# Designing a minibinder for RuvC

The target is the crossover junction endodeoxyribonuclease RuvC from Algiphilus.

Target sequence: MRILGVDPGSRVAGYGIIDGGLRDSTCIAAGVLRADGADIAARLGSIQTELAALIRQHQPEVLSIEKVFVGRNIASALMLGQSRGALLACSGQAGLGLAEYSASQIKKAVVGSGRASKEQVRHMVGILLKMDASQQELDCTDALAVALCHAHSAPLAARTGMPAGARWTRRSQRSKR

Starting binder: MLKKKKKKLIKQIIKAREKILKKHEIVKIIEKESGDGGDSEDAEEIIELLNFEIRKLQNKNSDLFDELIKVIKEEKQ

Co-folded model of the target and the binder:
């Protein structure tokens, strides 16, 4: 299963595309989407255009994204929500499935503990994908982590009939491709 | 020498993680089956024992990560 993970940020959005299974996952592509433009509409359009190109190129089946928790900084929350909305809309228009996970669920799936440090998550992402995690931007690593979370959670959910603590939305309009 | 130690630590971390994830899966299966209320006291005891073992493995894995991080820092000197 090919999984697109995204980590929306205020200035950039991280992405990671993996071919993932229960026991083995391979990184296909990873990087950042930069919000370039003179105004918010141009910046969101830039992110959407870049993500759409990645979706066309790599043909992922599902978008995996971290659940949003609104912090105390309203301006930062609004900026994050706008970026997140652009990414979700792009994936929905392309007919991708959607899976959402809490920070705790991501850490538990990747490291085995919901209390894992970001450093432990970063190292484990590198171990599982056979990559040098010390060279990657934090946003790229977080996007790969949420993709890995779905790779490990989806097979378990199929066997138990319940999501493995993941919140997800089934999309009936998804393309048969 | 450091490459061999690093490789051994990575294998141990992967193995510990796999054990933790498998035990989490077993807990979920037991919780689903015990929802009918049959042997719920026995199910709770088994879940408690599994959670105790999960905590031990998590602590072991945390120690392995601390050692791995040390080895990585030594490798970069």
């Amino acid at each position: 299963m090919r999984i697109l993970g995204v980590d929306p940020g205020s200035r950039v959005a991280g992405y990671g595309i993996i071919d993932g299974g229960l026991r083995d996952s391979t990184c296909i592509a990873a990087g950042v989407l930069r919000a370039d433009g003179a105004d918010i509409a141009a910046r969101l359009g830039s992110i959407q255009t870049e993500l759409a190109a990645l979706i066309r190129q790599h043909q992922p089946e599902v978008l995996s994204i971290e659940k949003v928790f609104v912090g105390r900084n309203i301006a930062s929350a609004l900026m994050l929500g706008q970026s997140r909305g652009a990414l979700l809309a792009c994936s929905g228009q392309a007919g991708l499935g959607l899976a959402e996970y809490s920070a705790s669920q991501i850490k538990k799936a990747v490291v085995g503990s919901g209390r894992a440090s970001k450093e432990q998550v970063r190292h484990m992402v590198g171990i599982l994908l056979k990559m040098d995690a010390s060279q990657q931007e934090l946003d790229c690593t977080d996007a790969l982590a949420v993709a890995l979370c779905h790779a490990h959670s989806a097979p378990l959910a199929a066997r138990t009939g319940m999501p493995a603590g993941a919140r997800w939305t089934r999309r009936s309009q998804r393309s048969k491709r | 020498m450091l490459k061999k130690k690093k490789k051994k630590l990575i294998k141990q971390i992967i193995k510990a993680r796999e054990k933790i994830l498998k035990k989490h899966e077993i807990v979920k299966i037991i919780e689903k089956e015990s929802g009918d209320g049959g042997d719920s006291e026995d199910a709770e005891e088994i879940i408690e024992l599994l959670n105790f073992e999960i905590r031990k493995l998590q602590n072991k894995n945390s120690d392995l990560f601390d050692e791995l991080i040390k080895v990585i820092k030594e490798e970069k000197q």

All structures and binding effects here are model predictions, and experiments might show otherwise.

## The two helices and the Gly112 loop

What happens when I20Y/F65Y puts a tyrosine into each binder helix? The variant is predicted to bind far worse, with no reliable placement on the target, so the starting design remains the running best. Ile20 lay against the target's Gly112, and Phe65 against its Val111, Gln120, His123 and Met124. Extra bulk or a buried hydroxyl may be responsible.

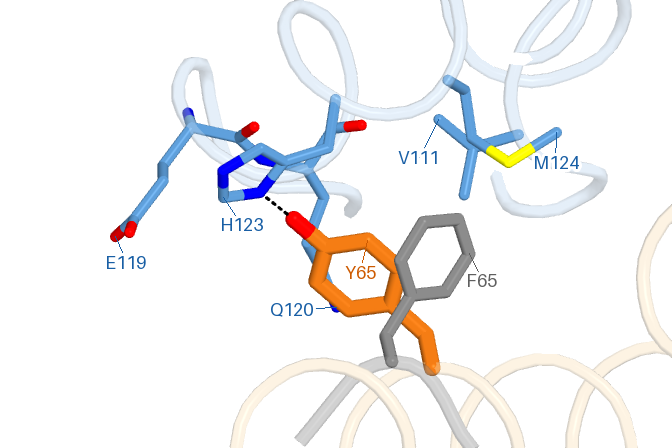
F65Y beside target Val111, Gln120, His123 and Met124, with the old side chain gray, the new one orange and target residues blue. These views use one predicted model apiece and draw its polar contacts as dashes; only those that persist from model to model count as bonds in the text.

How does I10A/K28I, in helix 1, compare? Predicted binding is unchanged, and the running best stays. Ala10 still reaches the target's Ile127. Ile28 rests on target Leu156 and Thr160, where lysine only grazed Leu156, but the added contact brings no net gain.

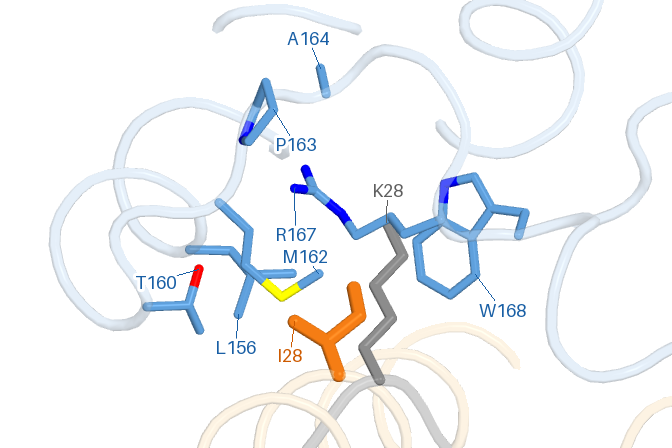
K28I near target Leu156, Thr160 and Trp168.

What does K32H/Q58N do? It is predicted to bind more tightly and becomes the running best. His32 keeps the hydrogen bond to the target's Thr160 backbone and adds packing there. The shorter Asn58 preserves the bond to the target's Gly112 backbone and the contact with its Ser113, while binder His24 gains a bond to Gly112. The loop may fit more snugly, though neither mutation can be credited alone.

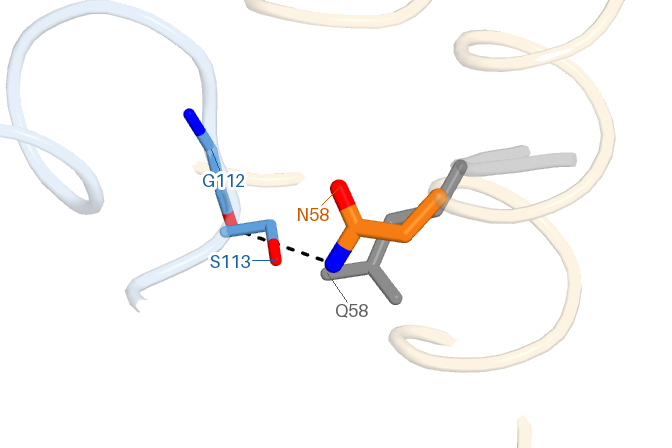
Q58N beside target Gly112 and Ser113.

How does L21Q/E25V/N51D/N61H fare? Predicted binding is greatly reduced, no dependable pose emerges, and the variant is dropped. Leu21 had covered target Ala109 and His152, while Glu25 touched target Leu156 and paired with Arg159. Asn51 and Asn61 made little or no contact, so the helix 1 mutations are the likelier suspects.

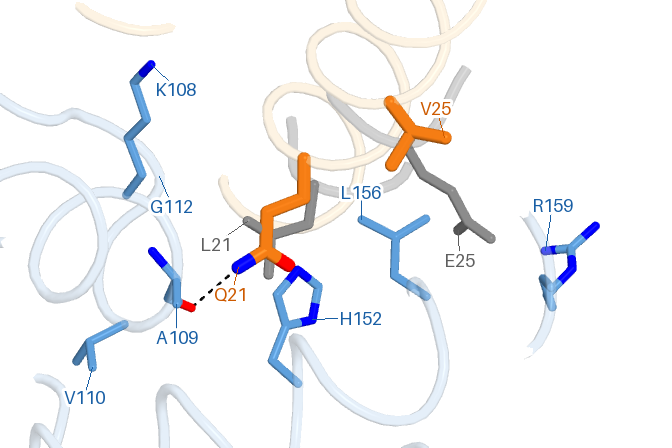
L21Q and E25V near target Ala109, His152, Leu156 and Arg159.

What comes of the two leucines in I14L/F65L? The variant outperforms the running best in silico and replaces it. Leu14 meets target Ile127, as isoleucine did. Leu65 keeps target Gln120 and Met124 but gives up Val111 and His123. Meanwhile, binder Ser62 and Asp66 gain hydrogen bonds to Gln120, and binder Ile69 settles against it. The smaller side chain at 65 may let helix 2 seat better.

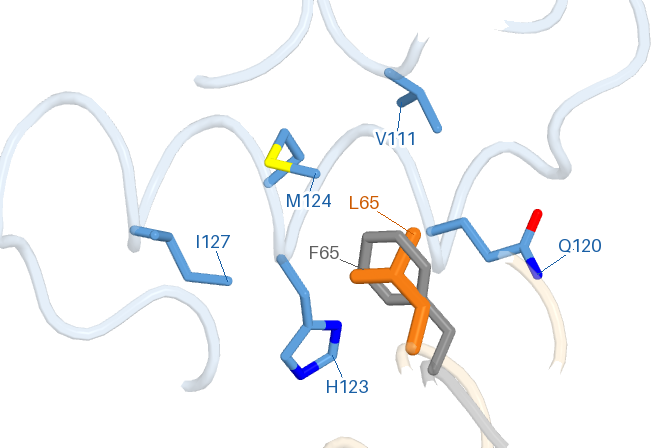
F65L among target Val111, Gln120, His123 and Met124.

## Leu21 and the polar face of helix 2

What is the effect of L21I/E31K? It is predicted to bind more weakly and is set aside. Ile21 retains the target's His152 but loses Ala109, and position 31 makes no lasting contact either way. Isoleucine branches closer to the backbone than leucine, which may suit this spot less well.

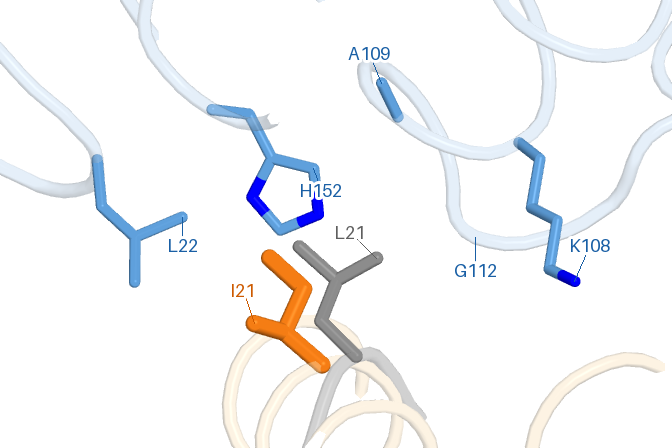
L21I beside target Ala109 and His152.

Where does I10T/N58E/D66S/I69A lead? It underperforms badly in silico, so the running best stands. Thr10 still meets target Ile127, but Glu58 loses the bond to target Gly112, Ser66 loses the bond to target Gln120, and Ala69 keeps only target His123. The binder shifts, also breaking its His24 bond to Gly112 and its Lys73 salt bridge to target Glu119. These losses probably add up.

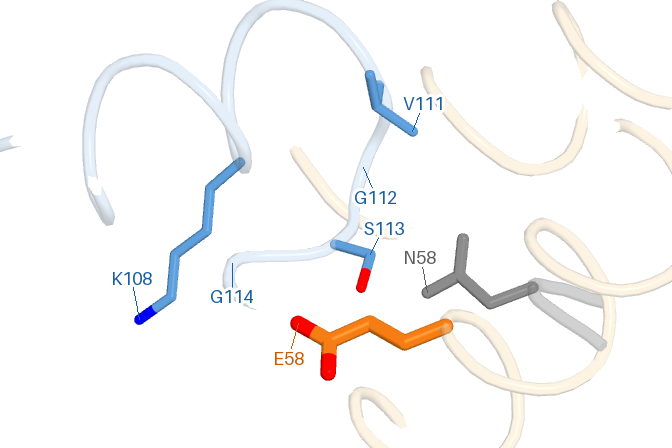
N58E near target Gly112 and Ser113.

And N58H/D66E, which enlarges two polar residues? The pair is predicted to be harmful and is not kept. His58 touches target Ser113 without bonding to Gly112. Glu66 still bonds to target Gln120, but the binder's Ser62 backbone bond and Ile69 packing with that residue disappear. Larger side chains may disturb the seating of helix 2.

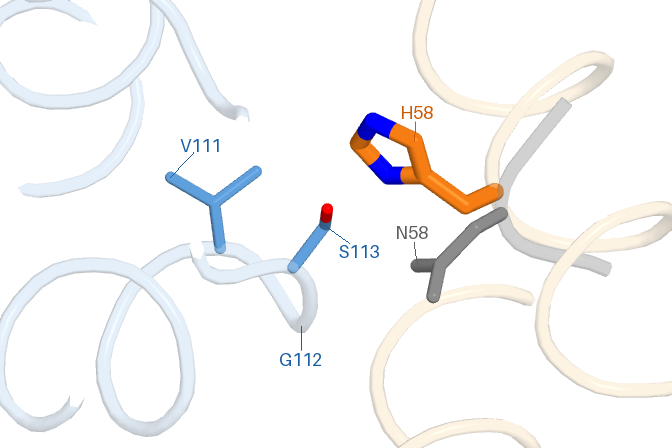
N58H near target Val111, Gly112 and Ser113.

What follows from I10M/L21E/K28L/K76L? The variant is predicted to bind much more weakly and is discarded. Met10 and Leu28 contact target Ile127 and Leu156, respectively, but Glu21 loses target Ala109 and hardly reaches His152. Leu76 gives up the bond to target Ser134, the pose moves, and binder His24 loses its bond to target Gly112. A charge at the formerly hydrophobic position 21 is a plausible cause.

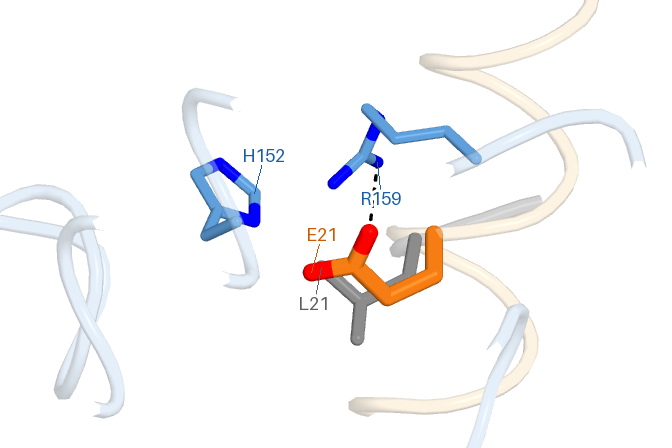
L21E near target His152 and Arg159, with the old binder overlaid on the new pose.

How does K28T/N58A compare? Predicted binding is reduced, leaving the running best in place. Thr28 rests against target Leu156, but Ala58 cannot form a side-chain hydrogen bond and only brushes target Gly112 and Ser113. Binder Asn61 gains a bond to the target's Val111 backbone, while binder Lys76 loses target Ser134. As with glutamate and histidine at 58, the missing Gly112 bond may matter.

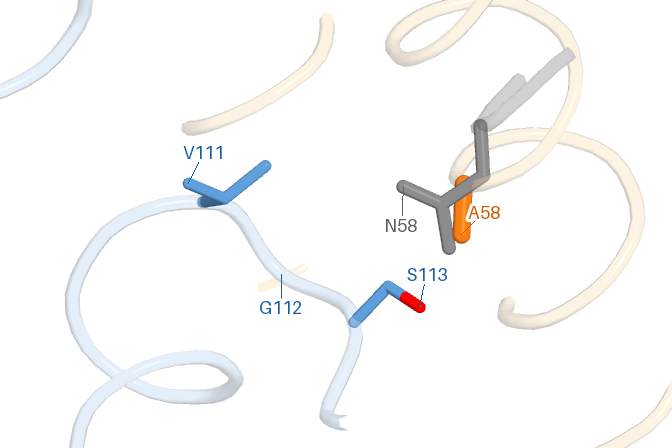
N58A beside target Gly112 and Ser113.

What about L21I/S62E? It is predicted to bind worse and is rejected. Glu62 loses serine's hydrogen bonds to target Gln120, and the binder slides so that Ile21 meets target Leu22 and Arg23. Binder Arg17 and Glu25 find partners there too, but Arg17 abandons the backbone of target Ala109 and Val110. The new contacts apparently do not compensate.

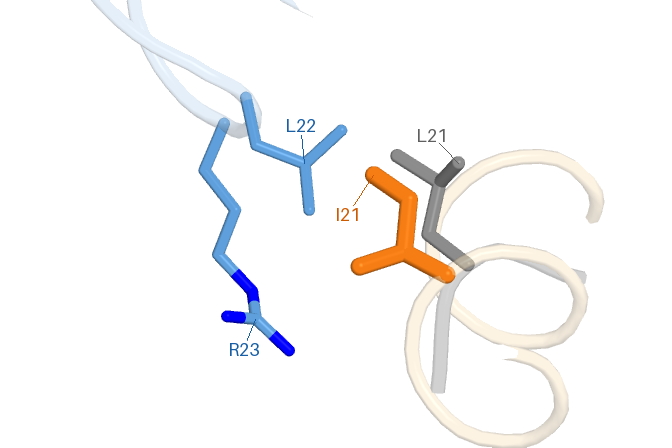
L21I near target Leu22 and Arg23, with the old binder overlaid on the new pose.

## Around Arg17, Ser62 and the flanking patches

What does R17Y/E25K/S62A/L65F do? It is predicted to bind far worse and is not adopted. Tyr17 makes broad contact and bonds to target Ala109 and His152, but loses arginine's bond to the target's Val110 backbone. Lys25 forfeits the salt bridge to target Arg159. With Ala62 and the restored Phe65, binder residues 62, 66 and 69 lose their hold on target Gln120, which may outweigh the ring's added contacts.

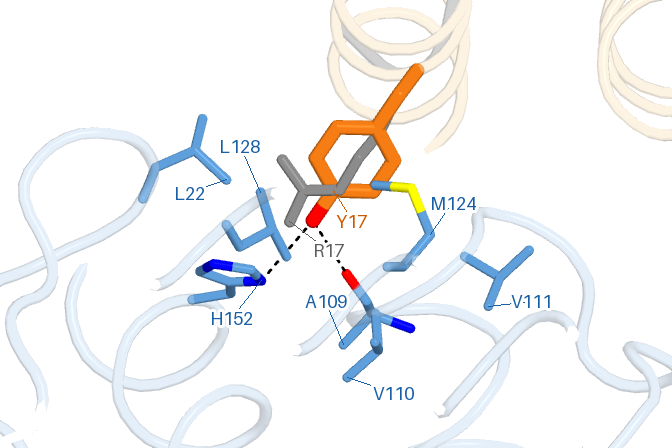
R17Y among target Ala109, Val110, Met124, Leu128 and His152.

How does I13V/H24Q/E25I/L68T fare? The set is predicted to be harmless, and the running best is retained. Val13 keeps target Met124 but loses Ile127, Gln24 keeps the target Gly112 bond but loses Lys108, and Thr68 makes no lasting contact. Ile25 trades the salt bridge for packing against target Leu22, His152 and Leu156, suggesting that the charge pair is replaceable.

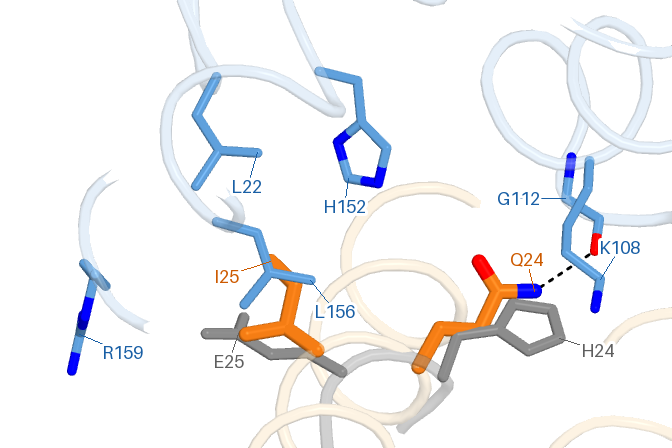
E25I and H24Q near target Leu22, Lys108, Gly112, His152, Leu156 and Arg159.

What happens with S62Q/I69V in helix 2? Predicted binding is sharply reduced, and the variant is dropped. Gln62 bonds to target Ser113 instead of Gln120. The shorter Val69 loses Gln120 and only skims target Glu119 and His123, and binder Lys76 loses target Ser134. Both mutations withdraw contacts from Gln120, a likely source of the penalty.

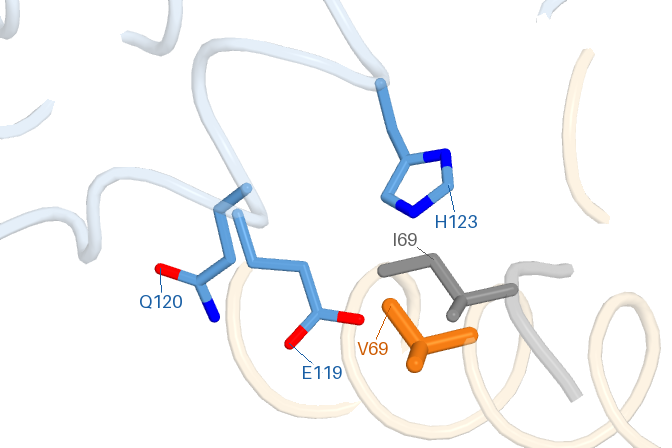
I69V beside target Glu119, Gln120 and His123.

What is the result of I10T/S62R? It underperforms in silico and is not carried forward. Thr10 maintains contact with target Ile127, and binder Lys28 gains target Trp168, but Arg62 makes only glancing contact with target Gln120. Every replacement of Ser62 has lost the bonds to Gln120, suggesting that this site needs serine's small size and hydroxyl together.

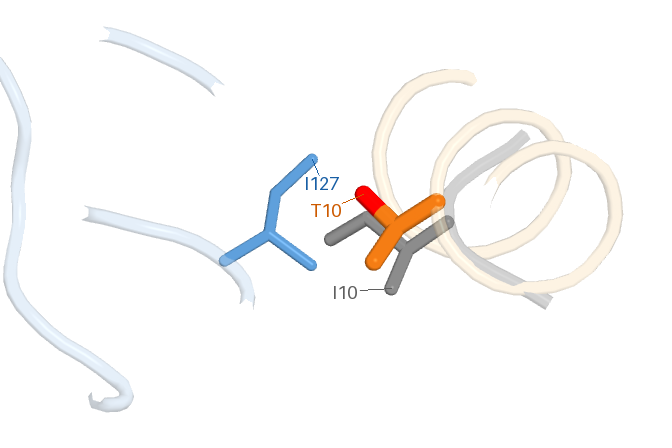
I10T beside target Ile127.

How do the aromatic rings of R17F/H24W perform? The variant is predicted to bind more weakly, so the running best holds. Trp24 preserves histidine's contacts with target Lys108 and Gly112. Phe17 touches more of the target than arginine did, yet makes no hydrogen bond to the Ala109 or Val110 backbone. Binder Leu65 also loses target Met124, and binder Lys76 loses target Ser134. Extra packing seems a poor substitute for arginine's bonds.

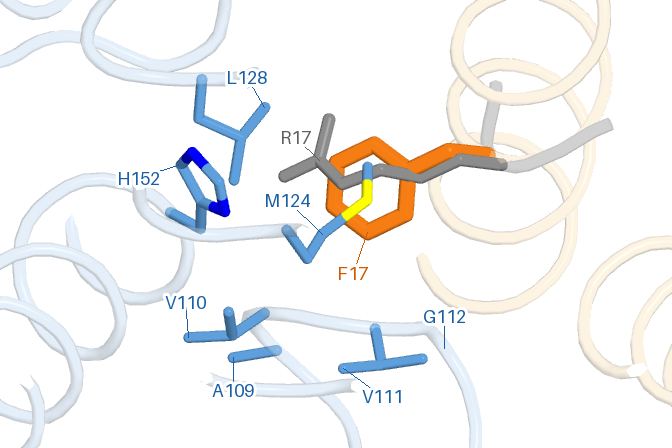
R17F among target Ala109, Val110, Val111, Met124, Leu128 and His152.

What does E25M/K28Y change? Predicted binding stays about level, and the running best is kept. Met25 holds on to target Leu156 without the Arg159 salt bridge, while Tyr28 leans on target Thr160. This edge of the interface again appears tolerant.

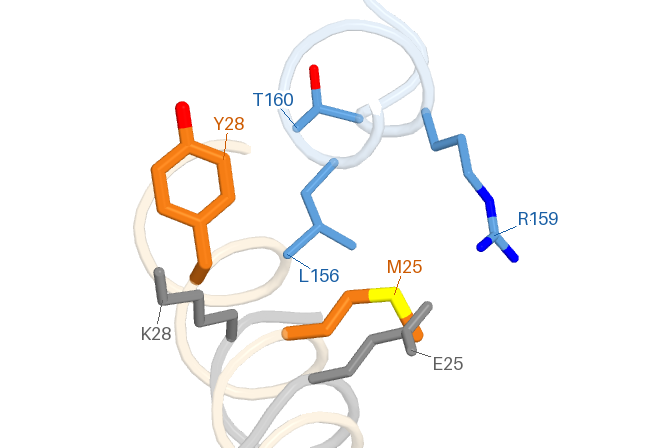
K28Y and E25M near target Leu156, Arg159 and Thr160.

And how does K28A/G38D/L68Y/E75M compare? Predicted binding is improved, making this the running best. Tyr68 lies against target His123 and Ile127, where leucine scarcely reached Ile127. Ala28 only grazes target Leu156, as lysine did, and neither Asp38 in the binder's loop nor Met75 holds a steady contact. Binder Lys76 loses its bond to target Ser134. The tyrosine is the most plausible contributor, though it is not tested alone.

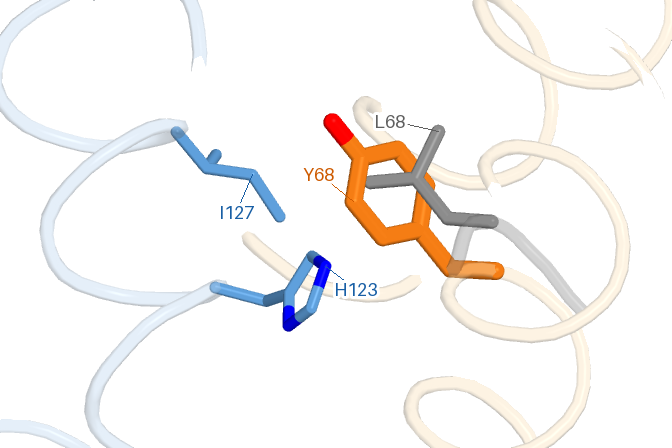
L68Y beside target His123 and Ile127.

## The whole interface

The overall best design carries I14L/K28A/K32H/G38D/Q58N/F65L/L68Y/E75M. It is predicted to bind far better than the starting design, with a confidently modelled interface.

Final binder: MLKKKKKKLIKQILKAREKILKKHEIVAIIEHESGDGDDSEDAEEIIELLNFEIRKLNNKNSDLLDEYIKVIKEMKQ

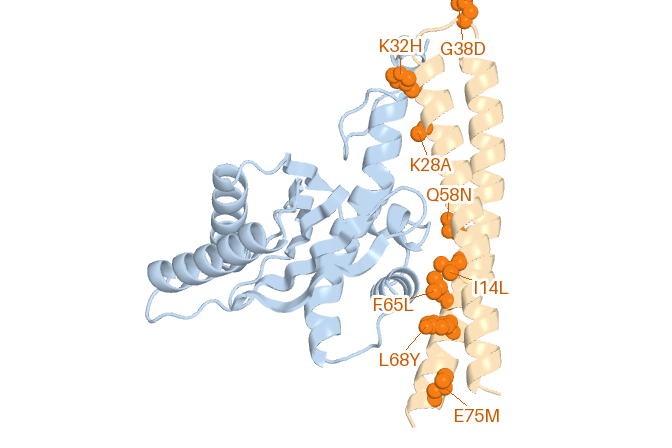
The final complex, with the target pale blue, the binder pale orange and side chains that differ from the start as orange spheres.

What does this target want from a binder? Because mutations came in groups, single-position preferences are inferences. On helix 1, the predictions favor Arg17 bonding to the target's Ala109 and Val110 backbone, and Leu21 covering target Ala109 and His152. They also favor hydrophobic residues at 13 and 14 facing the target's Met124 and Ile127 patch, a hydrogen-bonding side chain at 24 for target Gly112, and His32 at target Thr160. Binder positions 10, 25 and 28 appear more forgiving.

On helix 2, the predictions favor the short amide of Asn58 for the target's Gly112 backbone, and Ser62, Leu65, Asp66 and Ile69 gathered around target Gln120. An aromatic residue at 68 can extend the contact over target His123 and Ile127.

The predictions argue against rings at 17 or 65, polar residues or isoleucine at 21, side chains at 58 that miss Gly112, replacing Ser62 and shortening Ile69. Added packing does not appear to repay the loss of the hydrogen bonds to the target's backbone and Gln120.